The surface this nanobody covers is mostly loops, with a little helix and strand, on a Larkinella outer membrane protein with a beta-barrel domain. It is a largely polar patch that includes neighboring glutamates, a tyrosine and a valine. All structures and binding outcomes here come from computation, and none has been measured.

The target: MIQLNCIMRRGIVVGVFFLLTSASTLFAQQRWSAGPRIGVNVSSLYGKSSYYNAKAGLVAGAFVSYSAINHFGISADVLYSQRGGKYNNPGDRSSHVQHLNYLEIPVVARYYLTLSGNFRPNLFIGPSLGVLLNSKRTDAINQGQSYPDSKTNEEFEPLDLGATGGFQANFKVKNKQRFLIDARYNLGLTNVRVNSSPWLGNSTFSFTLGYSFGIGRRY

The starting nanobody, our first baseline: QVQLVESGGGLVQTGGSLRLSCAASGRTFGINSMGWFRQAPGKEREFVSSIFWLTGTTFYANSVKGRFTISRDNAKNTVYLQMNSLKAEDTAVYYCAARLIGIGRSKDEDGYVYWGQGTQVTVSS

Backbone model:
């Protein structure tokens, strides 16, 4: 598990680096932007007979975005995303907090509701790839007895394939600088648990604030 | 200390089924996974199946995948191994074992520190 996760992380980093370097050659042409974002997650694990409830977490990272002269754009993020859920099964008097921390890479198409101006609200949708960085179980209770925190990497798949969609409010601040308010939902479409364990998927709502820096010449 | 007591072994014909039980007692907090291992005469003990104590995540040896099912009853601190479509090669002494948090991996014998006395399973003709 750990060795596979290291290899997968190295491949993802190389892939992201290639995408970023390729995008830099396009920056000399027009309408690119990049910047950081930070925010909060409200996440859960969904599935048949799941006992998981919402868990708060942090999300932070960077993005790159291209805005065409029509209504359309495309963007990609590299995000550190704290996910998981709070497990509570009253029947067994058991509970715990499951932490699943991912490197998340959504790639989304955007539809801007305005062509230009100080306010450019947009809708977006696209696939996402999550690479599990670590997982742990905390605050575990079973039949009224406390259990030590434990690493759970052995129990979870290294990859999470999903779909992301949402809305962004996009405000001009200065020349080539924009403030972003982003609300998004990521739905995991693959089982996060290993082997033939009962199916669970990630379900994550994210609210982020971002700052966008325009790059290259802009008309 | 954790004590493990197996039951349910016996003699069965090829194609038959048995259900093994392993009851855990004592200080069961800190158990990460429980598993079944088996040892045929003249052979080394081998992994059969394991289950994570708190979540029910399961693992199986390739030789038993699809035929054996491991499960747990959290309220009774008991792990079960349902063995279906039994073959002569499944004849062995089956041992229940428990692995503590922070030690080894769920498939590796070396991480299991508590062991039962074993129960004989014999598959004939």

Numbering runs sequentially along each chain, without an antibody scheme. Substitutions are always in the binder, and each mutant is compared with the baseline, the best design so far.

## Gly30 and Arg99

The first mutant puts phenylalanine in place of Gly30 and lysine in place of Arg99. In a word, the prediction is worse, and by a lot. In CDR1, Gly30 only grazes the target's Tyr147 and Pro148, while Arg99 in CDR3 forms a salt bridge with its Glu154. The mutant has no reliable modelled pose. The ring may crowd the loop, or lysine may lack arginine's reach.

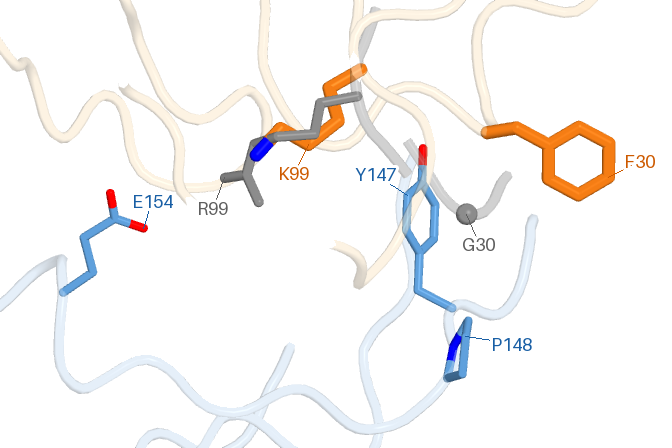
Phe30 and Lys99 near the target's Tyr147, Pro148 and Glu154, with old side chains gray, new ones orange and target residues blue. The close-ups each come from a single predicted structure, whose polar contacts are dashed; a bond that most other predictions lack is treated as absent in the text.

## Thr57 and Ser106

With serine in place of Thr57 and tyrosine in place of Ser106, the binder shows a large predicted loss of affinity. Thr57 in CDR2 rests against the target's Glu155 and hydrogen-bonds to it. Ser106 in CDR3 bonds to the target's Glu154 through both backbone and side chain. No dependable pose emerges, perhaps because tyrosine is too large for that close approach.

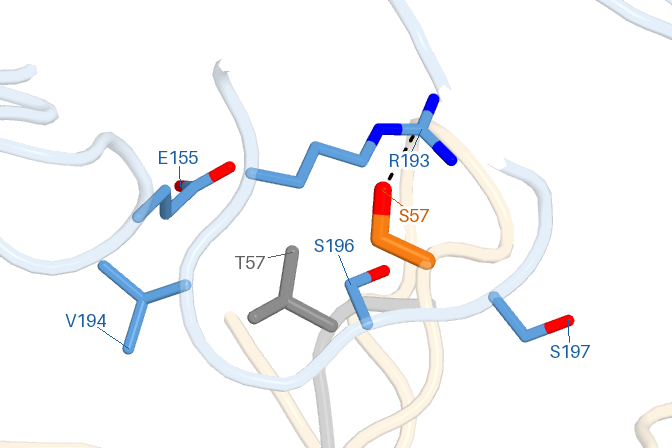
Serine in place of Thr57, with target residues including Glu155 and Val194.

## Phe52 and Ile101

Tyrosine in place of Phe52, with arginine in place of Ile101, likely leaves complex formation about unchanged. Tyr52 keeps the CDR2 ring against the target's Glu154 and Glu155 and adds a hydrogen bond to Glu154. Arg101 finds no lasting partner, whereas isoleucine lay against the target's Pro148 and Ser150. The binder's Trp53 and Asn74 also lose hydrogen bonds, so gains and losses may cancel.

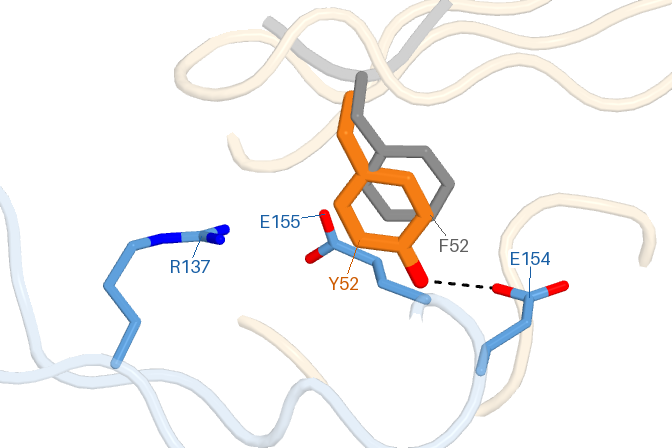
Tyrosine in place of Phe52, with the target's Arg137, Glu154 and Glu155.

## Phe59 and Ser106

For leucine in place of Phe59 and threonine in place of Ser106, the one-word forecast is neutral. In CDR2, Phe59 spans the target's Glu154, Val194 and Asn195, while leucine reaches only Val194. Threonine preserves serine's bonds to Glu154. The hydrophobic contact with the valine may be the part of the ring's job that matters most.

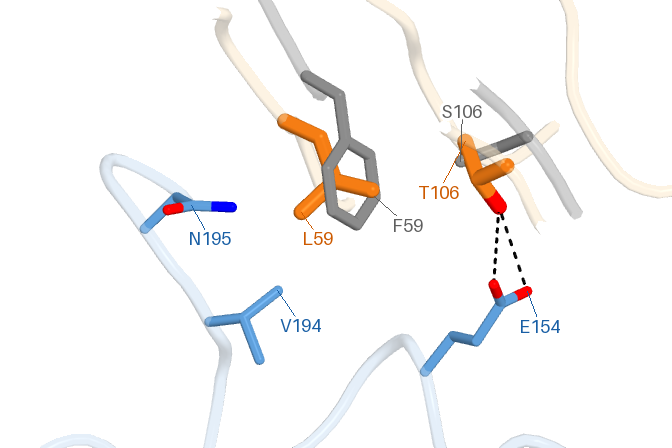
Leu59 and Thr106 with the target's Glu154, Val194 and Asn195.

## Phe52 and Arg105

After lysine goes in place of Phe52 and histidine in place of Arg105, predicted affinity falls sharply. The model cannot settle on a pose. Arg105 in CDR3 only brushes the target, so suspicion falls on position 52, though neither change is tested alone. Lysine looks attractive beside the target's glutamates, but a flexible, charged chain may fill the ring's space poorly.

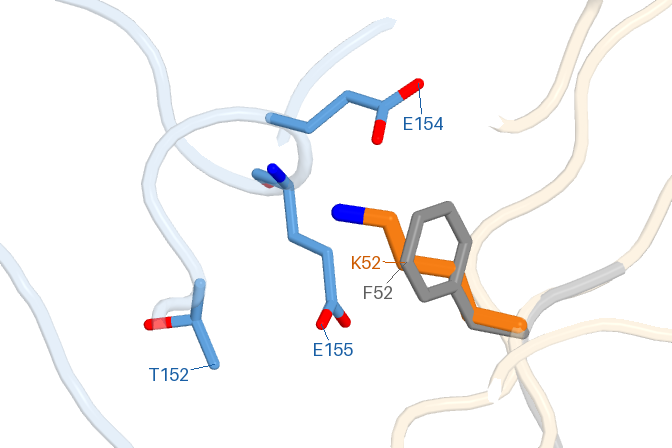
Lysine in place of Phe52, laid onto the earlier pose, with the target's Thr152, Glu154 and Glu155.

## Gly30 and Ser106

Isoleucine in place of Gly30, with arginine in place of Ser106, likely disfavors complex formation strongly. No trustworthy pose results. Both changes add bulk where a small residue sits near the target, by its Tyr147 and Glu154 respectively. Crowding could outweigh any attraction between arginine and glutamate.

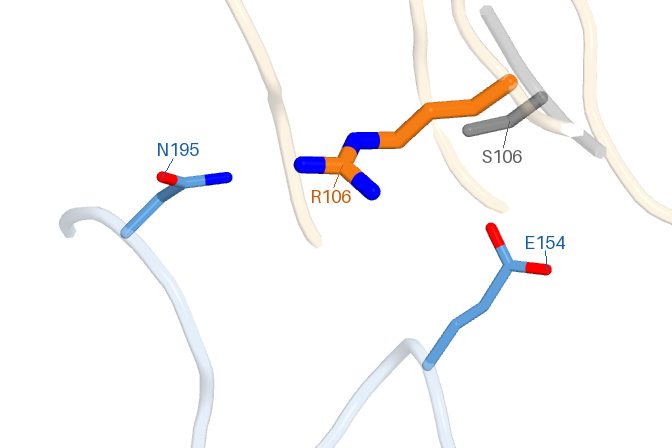
Arginine in place of Ser106, with the target's Glu154 and Asn195.

## Thr55 and Ile101

Histidine in place of Thr55 and serine in place of Ile101 earn a short predicted verdict: much worse. The baseline's hydrogen bond from Thr55 in CDR2 to the target's Glu155, and its Ile101 contact with Pro148, give way to an uncertain pose. Histidine may be too big, or serine too small and polar to cover a proline.

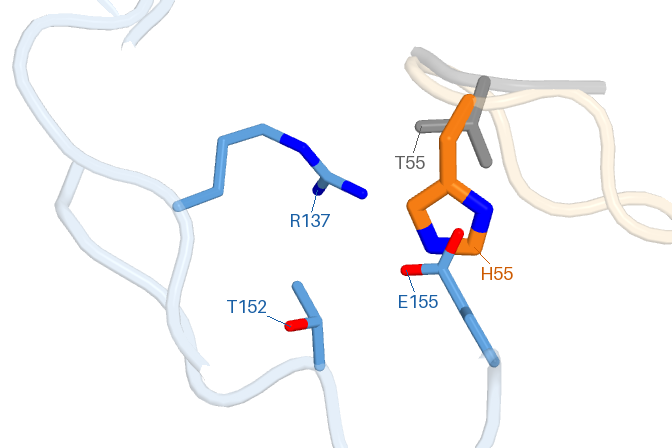
Histidine in place of Thr55, laid onto the earlier pose, with the target's Arg137, Thr152 and Glu155.

## Leu54 and Thr57

With phenylalanine in place of Leu54 and lysine in place of Thr57, expect a large drop in affinity. Leu54 in CDR2 nestles among the target's Arg137, Asn142 and Tyr147, and Thr57 bonds to its Glu155. The mutant yields no credible pose, so either larger side chain might be disrupting a close fit.

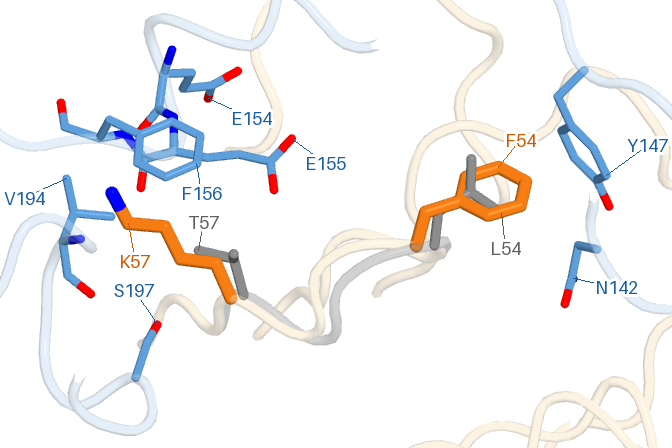
Phe54 and Lys57, laid onto the earlier pose, with target residues including Asn142, Tyr147 and Glu155.

## Phe59 and Ile101

Glutamate in place of Phe59, with leucine in place of Ile101, likely works heavily against complex formation. The pose is again unresolved. Leucine is a mild change beside the target's Pro148. Glutamate is the likelier culprit, since it brings negative charge toward the target's Glu154 and takes hydrophobic cover from Val194.

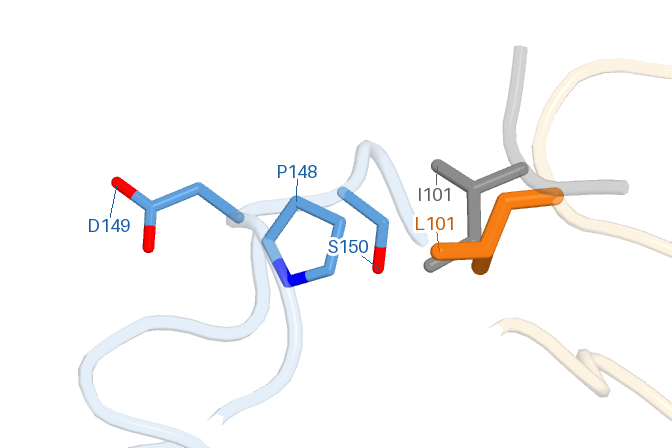
Leucine in place of Ile101, with the target's Pro148, Asp149 and Ser150.

## Phe52 and Thr55

Summed up in a word, valine in place of both Phe52 and Thr55 is predicted to be better. Val52 touches the target's Glu155 but no longer Glu154. Val55 trades threonine's hydrogen bond to Glu155 for contact with the target's Arg137. Elsewhere, the binder's Asn74 gains a bond to the target's Gln143, while Trp53, Thr57 and Asn74 lose others. The contacts do not readily explain the gain. Both valines enter the new baseline.

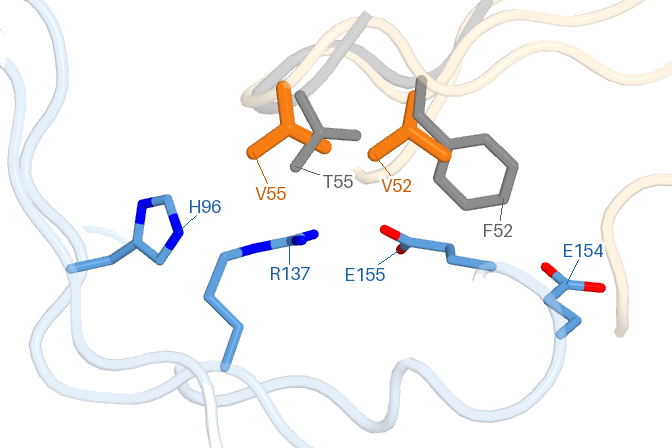
Val52 and Val55 with the target's His96, Arg137, Glu154 and Glu155.

## Phe29 and Ser106

After threonine goes in place of both Phe29 and Ser106, the binder gains predicted affinity. In CDR1, Phe29 meets only the target's Tyr147, but Thr29 also reaches Gln145, and the binder's Trp53 recovers its hydrogen bond to Tyr147. Thr106 bonds to the target's Glu154 just as serine does. That hints at position 29, where a smaller side chain may sit better against the loop. Both substitutions carry forward.

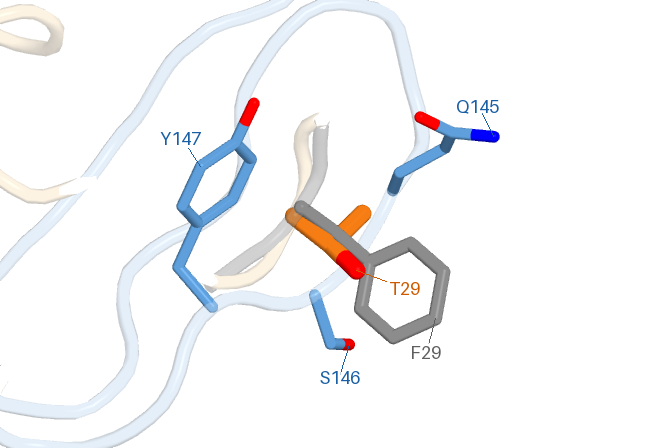
Threonine in place of Phe29, with the target's Gln145, Ser146 and Tyr147.

## Val52 and Thr106

Tyrosine in place of both Val52 and Thr106 likely makes complex formation far less favorable. The baseline's contacts with the target's Glu155 and Glu154 give way to no convincing pose. Tyr52 appears in an earlier neutral mutant, whereas every mutant with a large residue at 106 fares badly, making 106 the stronger suspect.

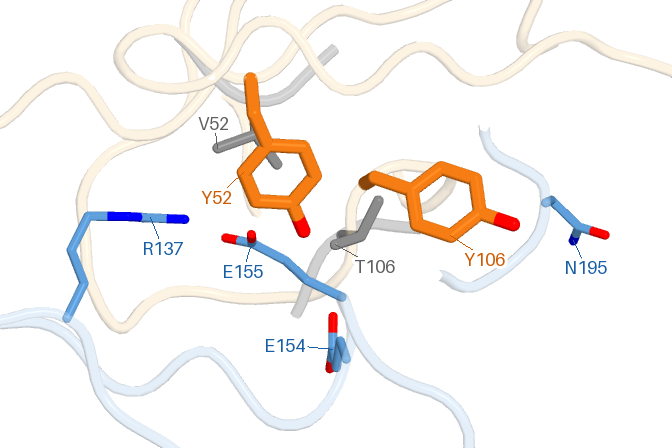
Tyr52 and Tyr106 with the target's Arg137, Glu154, Glu155 and Asn195.

## Val55 and Thr106

The word for serine in place of Val55 and alanine in place of Thr106 is better, as modelled. Ser55 gives up valine's contact with the target's Arg137 and hydrogen-bonds to Glu155, as the binder's Thr57 now does again. Ala106 retains the backbone bond to the target's Glu154, so a hydroxyl there appears dispensable. The bonds to Glu155 may outweigh the losses, which include the binder's Trp53 bond to Tyr147. This mutant becomes the baseline.

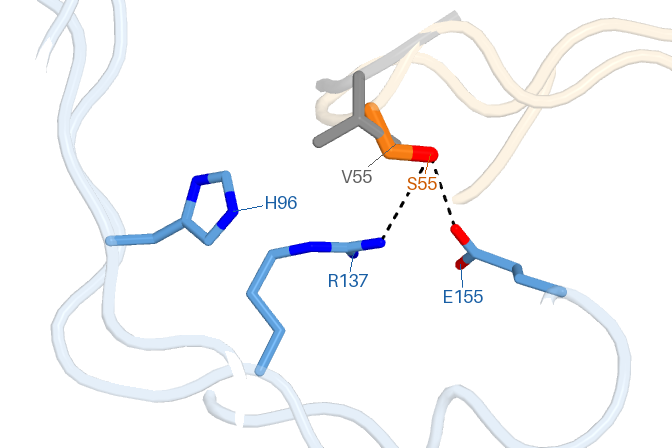
Serine in place of Val55, with the target's His96, Arg137 and Glu155.

## Thr29 and Phe59

With phenylalanine in place of Thr29 and tryptophan in place of Phe59, predicted affinity falls below the baseline. Phe29 loses touch with the target's Gln145, and Trp59 reaches only the same Glu154 and Val194 as before. Although the binder's Trp53 bonds to Tyr147 again, its framework residues Asn74 and Asn77 lose hydrogen bonds to the target's Gln143. This fits a preference for threonine at 29, though tryptophan may share the blame.

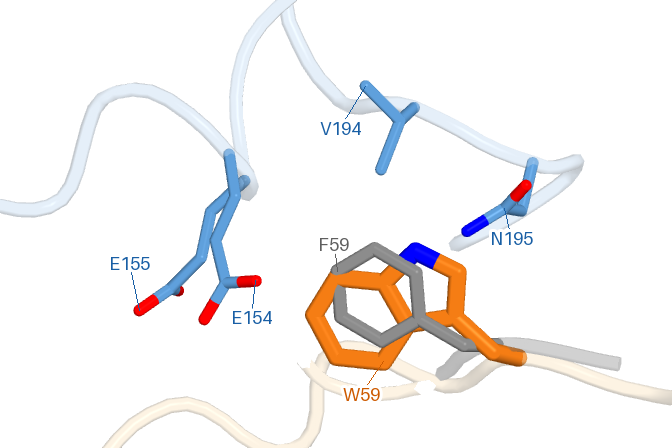
Tryptophan in place of Phe59, with the target's Glu154, Glu155, Val194 and Asn195.

## What this target wants

The best design carries Thr29, Val52, Ser55 and Ala106. It is predicted to bind far better than the starting nanobody, with a confidently modelled interface.

Its sequence: QVQLVESGGGLVQTGGSLRLSCAASGRTTGINSMGWFRQAPGKEREFVSSIVWLSGTTFYANSVKGRFTISRDNAKNTVYLQMNSLKAEDTAVYYCAARLIGIGRAKDEDGYVYWGQGTQVTVSS

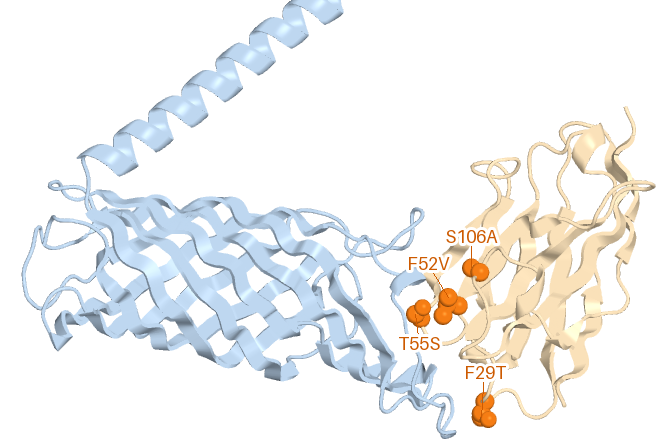
The final complex, with the target pale blue, the binder pale orange and side chains that differ from the start as orange spheres.

The predictions favor a compact fit around the target's Glu154 and Glu155. Glu154 takes a salt bridge from the binder's Arg99 and a backbone hydrogen bond from position 106, where the side chain should stay small. Glu155 is served by small hydroxyl residues at binder positions 55 and 57 and by valine at 52.

On either side, the favored binder lays Thr29, Trp53 and Leu54 against the target's Tyr147, Ile101 against Pro148, and a hydrophobic residue at 59 against Val194. Its framework Asn74 and Asn77 hydrogen-bond to the target's Gln143.

The predictions argue against bulk at binder positions 30, 55 and 106, lysine at 52 or 57, and glutamate at 59. Because substitutions come in pairs, these are inferences, but no mutant that adds positive charge near the glutamates comes out ahead.